Designing a minibinder for a response regulator receiver domain

The target is a Bacteroidota protein containing a response regulator receiver domain, and the sequence shown may be just one domain of it.

Target: MKKVLLIEDDAPLCLLLEKILKNTCEIFIINDGMEAWSWLTDGNTPDLIISDLKLPNLDGIELLENLSNSGLFTNIPVIVLSGYEDGSKRRRCLELGAFTYLLKPFDPQSLVTEVDRALAFRKENLLVN

Starting minibinder, 63 residues: SRIIDAFREEYGQTLLDIFRDVFEEIYKQAGGDKDKIREKIEARSHIMVPPAVELLMEFLDEL

The predicted pose of the binder on its target:
Amino acid sequence: MKKVLLIEDDAPLCLLLEKILKNTCEIFIINDGMEAWSWLTDGNTPDLIISDLKLPNLDGIELLENLSNSGLFTNIPVIVLSGYEDGSKRRRCLELGAFTYLLKPFDPQSLVTEVDRALAFRKENLLVN
Amino acid sequence: SRIIDAFREEYGQTLLDIFRDVFEEIYKQAGGDKDKIREKIEARSHIMVPPAVELLMEFLDEL
Repeated sequence: MKKVLLIEDDAPLCLLLEKILKNTCEIFIINDGMEAWSWLTDGNTPDLIISDLKLPNLDGIELLENLSNSGLFTNIPVIVLSGYEDGSKRRRCLELGAFTYLLKPFDPQSLVTEVDRALAFRKENLLVN
Repeated sequence: SRIIDAFREEYGQTLLDIFRDVFEEIYKQAGGDKDKIREKIEARSHIMVPPAVELLMEFLDEL
């Protein structure tokens, strides 16, 4: 079963996403960007990261910067969730290697579609490498 | 309820059941206080699409 790291500090949104994905994915929820980074550097390797941009202690752009600077995480797709319509944040996330950028509010079915696409991308990259 | 029936028809029973679980979480956070539940639903109107917000408000009205 695919492992998804969800980095989000809103409990009702965490519950929604966990319930939508639980039948196809094992969900690990962390509410803090620095804690999420520590979890990754402790040797935990998810198949997909879903991250909010607005997080305590280490924000989602800073997290993406850390991921992009490390060779250990270059094959892990990242889906960014954000309330920022500002195209500069979207462009920055994509430049840092985010798989996709979803604006809040988002349609839950659209999120499922992007998760499926990201996991398929991950699988193909692992097979080629 | 017409709102619940419309949501089920458009989005299906599975997603409807998930939003009932989301409502229960909000209910627990608010300690069952209807005014606080409404406030928490309204605070998330910029995170959730309007049909989901409308559904959560209908669940509140069922209390």

The site on the target spans helix residues P12, L13, L15, L16, K19, I20, K22, P108, Q109 and V112, and loop residues D10, K104, P105, F106 and D107. Every structure and binding outcome here is computed, and none is measured. Each variant is made from, and compared with, the best design so far, called the parent.

1. Problem: R44K changes the binder's third helix. The starting design has no reliable pose on the target, so no contacts can be assigned to R44. Which word fits the variant's predicted binding, stronger or weaker? Solution: Stronger, and this variant becomes the parent. K44 forms a salt bridge with target D10 and rests against target P12. That pairing may help settle the binder, but arginine is positive too, so charge alone does not explain the gain.

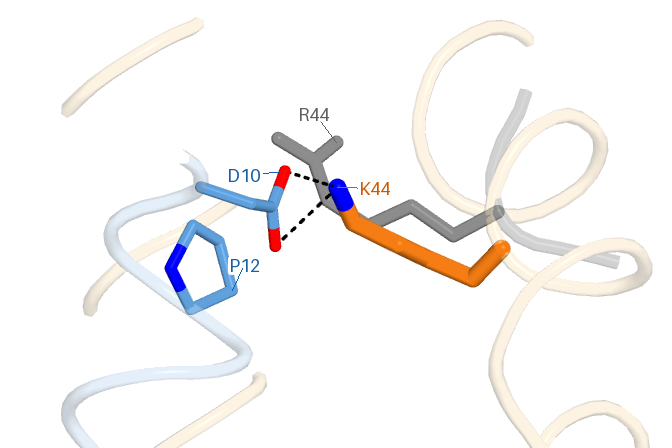
R44K with target D10 and P12, showing the old side chain in gray, the new one in orange and the target's residues in blue. Here and below, any dashes link polar atoms that lie close in one sampled model; some don't hold up in repeat predictions, and the text doesn't count them.

2. Problem: E25I replaces a glutamate in the binder's second helix that lies against target A11 and P12. Suppose someone claims this variant binds better than the parent. Agree or disagree? Solution: Disagree; predicted binding is about equal, and the parent stays. I25 keeps both contacts and adds target L15. This position seems to accept either a charged or a nonpolar side chain.

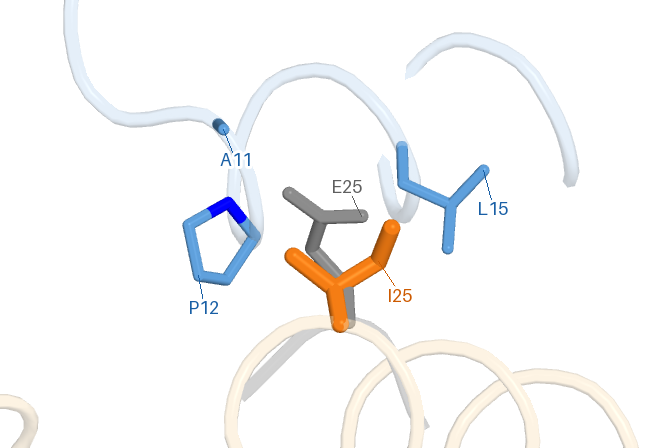
E25I with target A11, P12 and L15.

3. Problem: Binder D21, in the second helix, leans on target K19 and forms a salt bridge with it. Does D21P strengthen the binder's hold? Solution: No, predicted binding gets far weaker, and D21 is kept. The variant cannot be placed reliably on the target. Proline removes the charge and lacks the backbone amide hydrogen that a helix uses, so it probably disturbs the helix as well as the salt bridge.

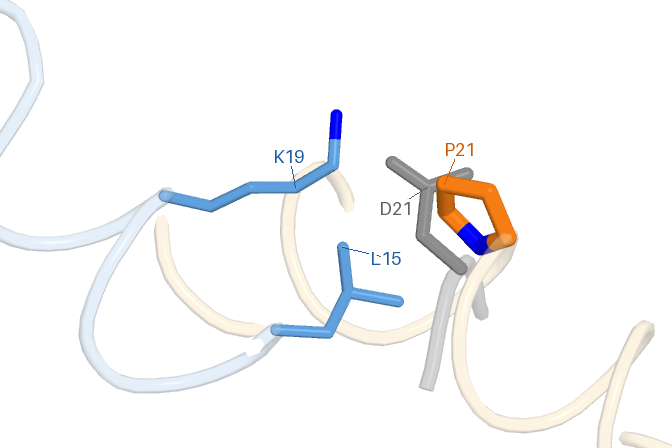
D21P, laid onto the parent's pose, with target L15 and K19.

4. Problem: V22S replaces a valine in the binder's second helix that touches target L16. Should we expect stronger or weaker binding? Solution: Far weaker in the prediction, so V22 stays. No dependable pose emerges. Serine is smaller and polar, and likely leaves the target's leucine without a hydrophobic partner at this spot.

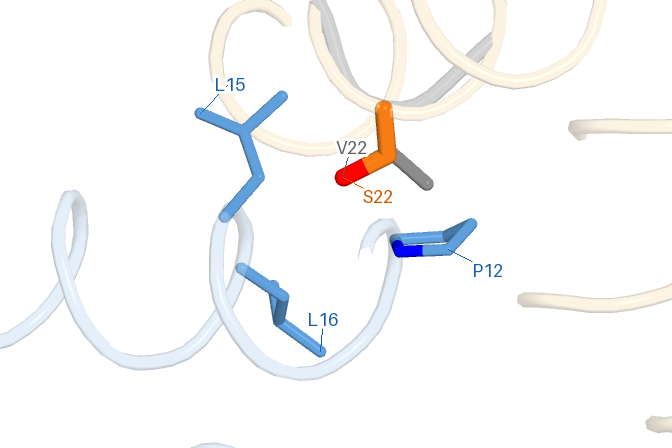
V22S, laid onto the parent's pose, with target P12, L15 and L16.

5. Problem: K44Y replaces the binder's third-helix lysine, which pairs with target D10 and touches P12. The claim is that tyrosine makes a better binder. Agree or disagree? Solution: Agree; it is predicted to bind far better and becomes the parent. Y44 lies against target P12 and hydrogen bonds to its backbone. Elsewhere, binder Y11 gains a hydrogen bond to target D107, binder L15 meets target Q109, and binder D21 switches its salt bridge from target K19 to K22. Binder I18 loses target L16, and binder E25 loses target P12. Aromatic rings sit well against proline, so this fit and the hydrogen bond plausibly outweigh the lost pairing with D10, perhaps helped by the wider rearrangement.

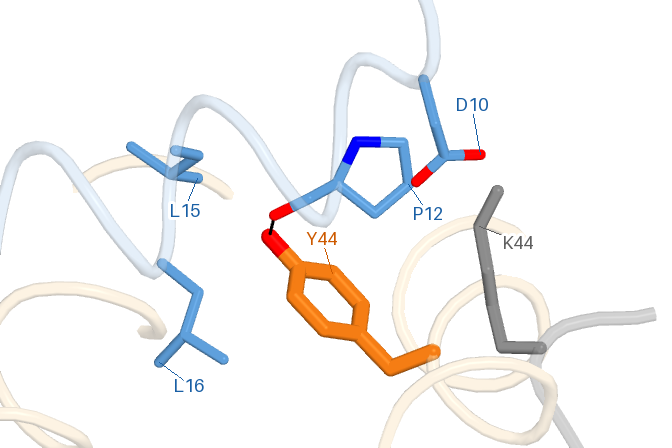
K44Y with target D10, P12, L15 and L16.

6. Problem: Binder I26, in the second helix, only grazes target L15. Does I26E tighten the hold on the target? Solution: No, modelled binding is far weaker, and I26 remains. The variant has no trustworthy pose. So slight a contact hardly explains the loss; the isoleucine may instead support the binder's own fold, where a charge could be costly.

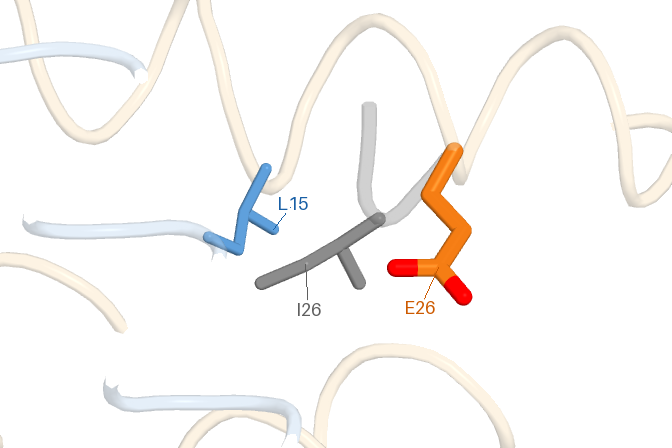
I26E, laid onto the parent's pose, with target L15.

7. Problem: M48D changes a methionine that rests on target L16 from the loop after the binder's third helix. Pick the word for its binding: stronger or weaker? Solution: Weaker, as computed, so the parent stands. D48 makes no lasting contact with the target. Binder H46, I47 and P50 pick up target P12, L16 and P108 respectively, but binder Y11 loses its hydrogen bond to target D107, and binder Y11 and L15 both lose target Q109. A short, charged side chain probably suits this nonpolar patch poorly, and the interface shifts around it.

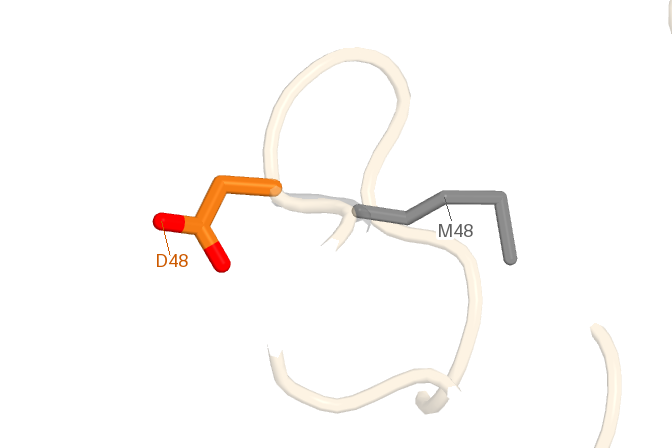
M48D, with the parent laid onto the new pose and no target residue near enough to draw.

8. Problem: Binder I47, in the third helix, touches target P12 and L13 and shares a backbone hydrogen bond with target F106. Claim: I47W improves on the parent. Agree or disagree? Solution: Disagree; it is predicted to bind far worse and is dropped. W47 keeps those contacts and adds target L16 and K104, while binder V49 gains target P105. However, binder L15 loses target Q109, binder V22 loses target K19, and the salt bridge from binder D21 returns from target K22 to K19. The bulky ring may gain its contacts by pushing the second helix out of position.

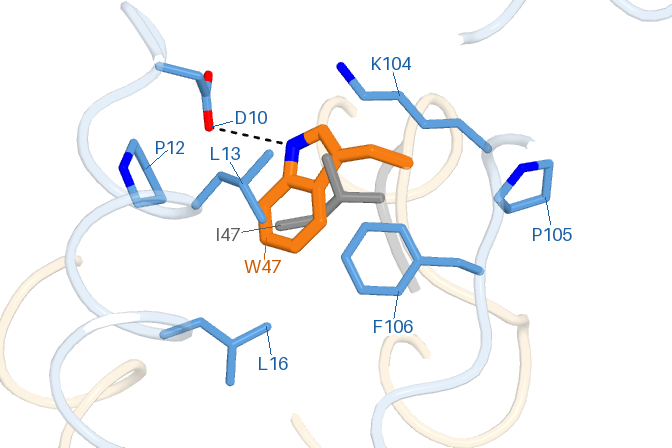
I47W with target D10, P12, L13, L16, K104, P105 and F106.

9. Problem: M48L replaces the binder's loop methionine, whose partner is target L16. Does it strengthen binding? Solution: Yes, predicted binding is stronger, and this variant becomes the parent. L48 keeps target L16 and also reaches F106 and P108. Leucine is hydrophobic like methionine, but branched and less flexible, and it likely fills the space among these nonpolar residues more snugly.

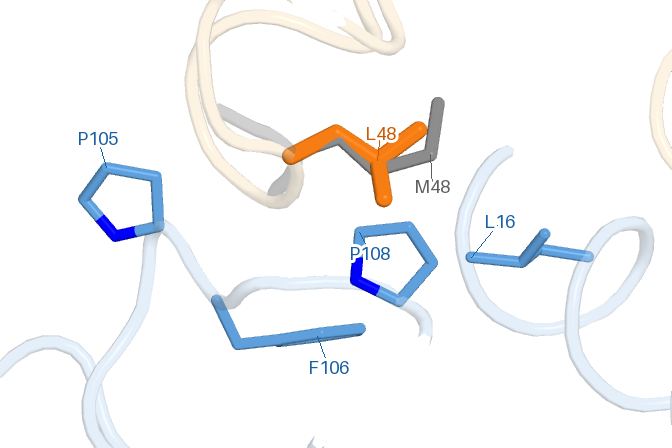
M48L with target L16, P105, F106 and P108.

10. Problem: Binder V49, in the same loop, lies against target F106 and D107 and makes a backbone hydrogen bond with F106. Is binding stronger or weaker with V49K? Solution: Weaker in the model, so V49 stays. K49 retains these contacts and adds target P105, but forms no salt bridge with D107. Binder Y11 loses both its packing and its hydrogen bond with target D107, which suggests that the long lysine gets in its way.

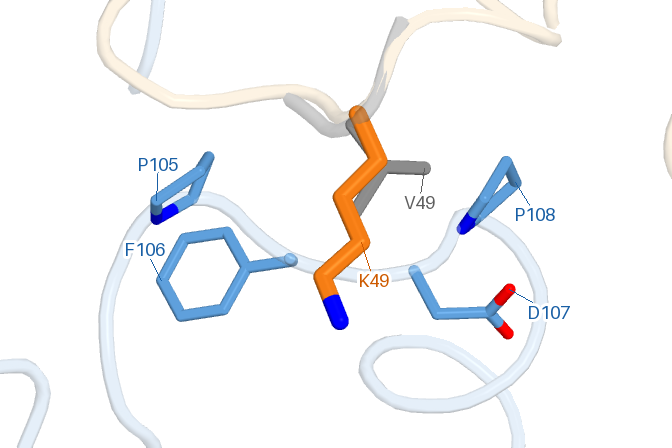
V49K with target P105, F106, D107 and P108.

11. Problem: Binder F19, in the second helix, contacts target L16 and P108. Someone proposes that F19W binds better than the parent. Do you agree? Solution: Disagree; computed binding is far worse, and F19 is retained. No convincing pose is found. Tryptophan is still aromatic, so the likely trouble is a ring too large for the space.

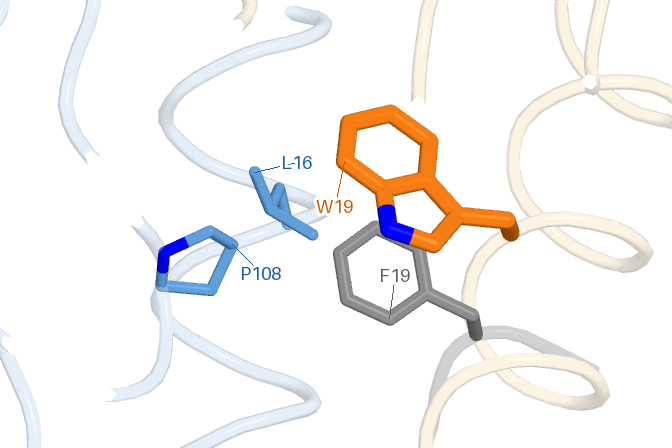
F19W with target L16 and P108.

12. Problem: V49Y replaces the binder's loop valine, which touches target F106 and D107 and hydrogen bonds to the F106 backbone. Does the binder hold on more firmly? Solution: No, its predicted hold is far weaker, and the parent is unchanged. Y49 makes the same contacts, while binder Y11 no longer rests against target D107. Crowding may again be involved, though this small change in contacts does not explain so large a drop.

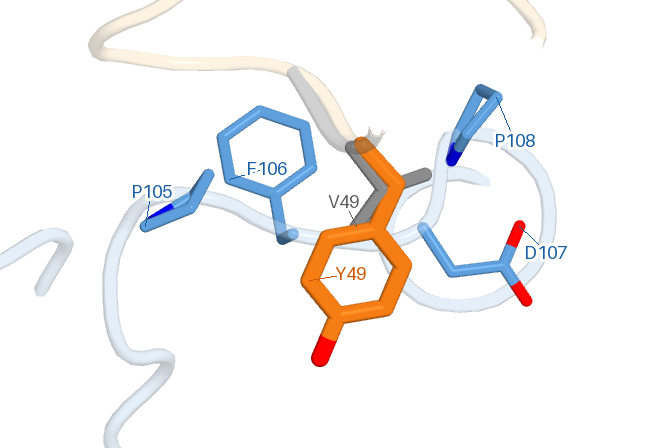
V49Y with target P105, F106, D107 and P108.

13. Problem: Binder T14, in the second helix, has no consistent contact with the target. Which describes binding with T14F, stronger or weaker? Solution: Neither; it is predicted to be about equal, and T14 stays. F14 reaches target V112, but binder Y44 loses its hydrogen bond to the backbone of target P12. The gain and the loss may cancel.

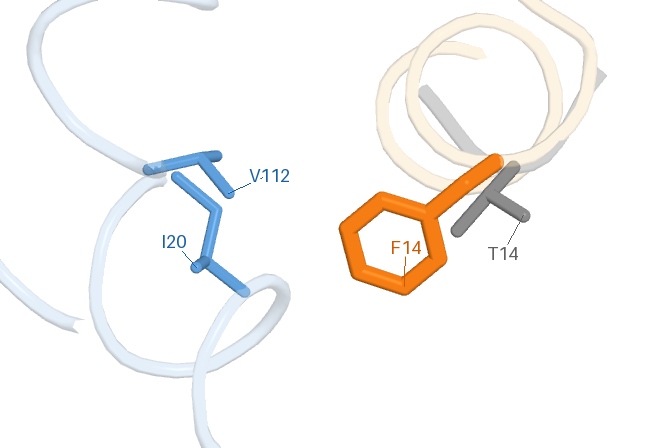
T14F with target I20 and V112.

14. Problem: Binder I18, in the second helix, sits against target K19 and I20. Claim: the I18F variant is the better binder. Agree or disagree? Solution: Disagree; modelled binding is far worse, so I18 remains. F18 keeps both partners and adds target L16, but binder Y11 loses its packing against target D107, P108 and Q109. The larger side chain probably lifts that edge of the interface away.

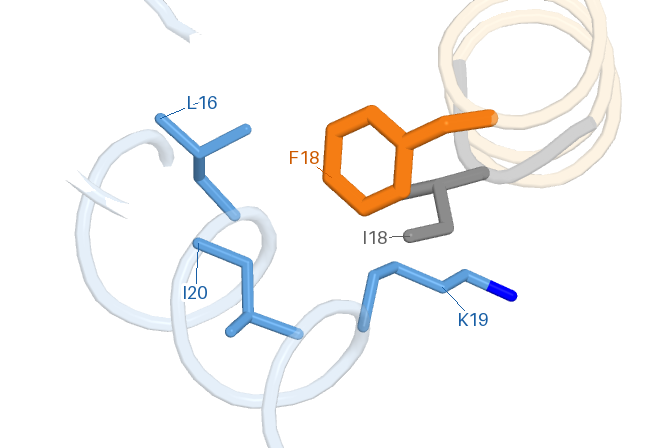
I18F with target L16, K19 and I20.

15. Problem: Binder Y44, in the third helix, rests on target P12 and hydrogen bonds to its backbone. Does Y44E strengthen the binder's grip? Solution: No, binding is expected to be far weaker, and Y44 is kept. E44 still touches P12, but loses the hydrogen bond and brings a negative charge close to target D10. Binder Y11 loses target D107 and P108, while binder L15 gains target I20, binder I18 gains target L16, and binder D21 pairs with target K19. Repulsion from D10 likely adds to the cost of losing the tyrosine.

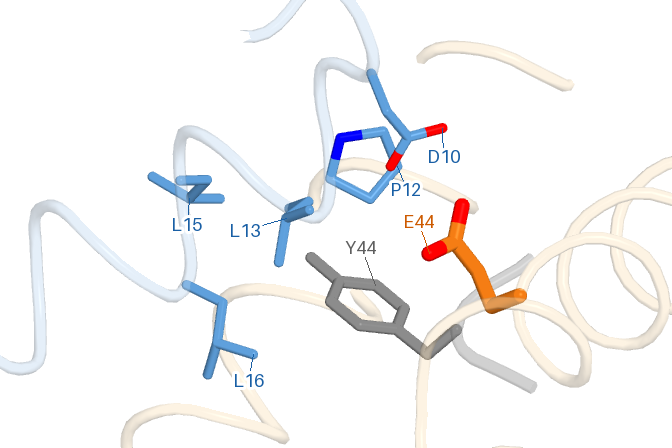
Y44E with target D10, P12, L13, L15 and L16.

16. Problem: F19K replaces the binder's second-helix ring that lies against target L16 and P108. Choose a word for the variant's binding: stronger or weaker? Solution: Far weaker, by prediction, and F19 stays. The variant has no reliable placement. Lysine would put a charge against nonpolar residues, and together with F19W this suggests that the position needs both hydrophobic character and a close fit in size.

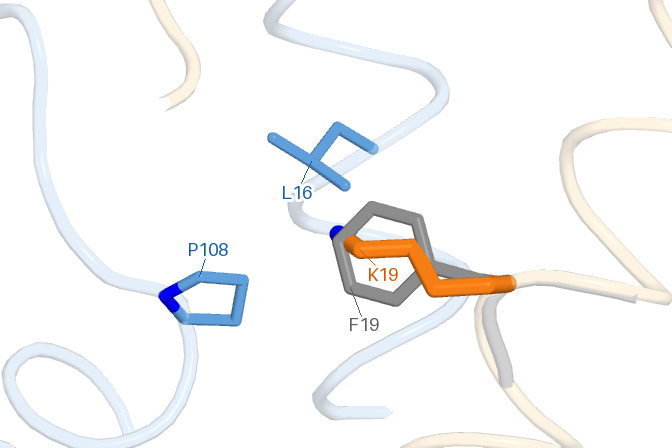
F19K with target L16 and P108.

The best design overall is variant 9, which carries R44Y and M48L relative to the start. It is predicted to bind far better than the starting design, with a confidently modelled interface.

Final design: SRIIDAFREEYGQTLLDIFRDVFEEIYKQAGGDKDKIREKIEAYSHILVPPAVELLMEFLDEL

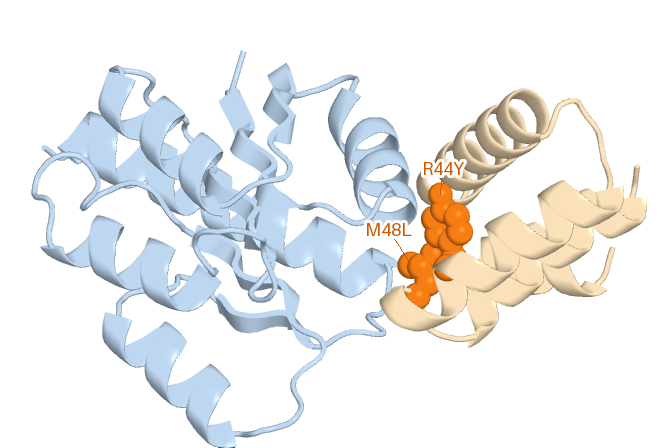
The whole final complex, with the target in pale blue, the binder in pale orange and the side chains that differ from the start as orange spheres.

What does this target want from a binder? The predictions favor closely fitted hydrophobic side chains around target L16, F106 and P108: phenylalanine at binder position 19, valine at 22 and leucine at 48. Isoleucines flank them, with binder I18 against target K19 and I20, and binder I47 against target P12, L13 and K104. Binder I47 and a compact V49 also make backbone hydrogen bonds with target F106.

At binder position 44, the predictions favor tyrosine, which offers target P12 both a ring and a hydrogen bond. Other polar contacts in the final model join binder Y11 to target D107, binder D21 to target K22, and binder H46 to target D10. Binder Y11 and L15 also cover target P108 and Q109. Neither is mutated here, but several variants with weaker predicted binding disturb their contacts.

The predictions favor avoiding larger rings at binder positions 18, 19, 47 and 49, lysine at 19 or 49, acidic residues at 26, 44 and 48, serine at 22, and proline at 21. Extra hydrophobic contact from positions 14 and 25 brings no clear predicted gain. A new contact appears most useful when it suits the local chemistry and leaves the rest of the interface well seated.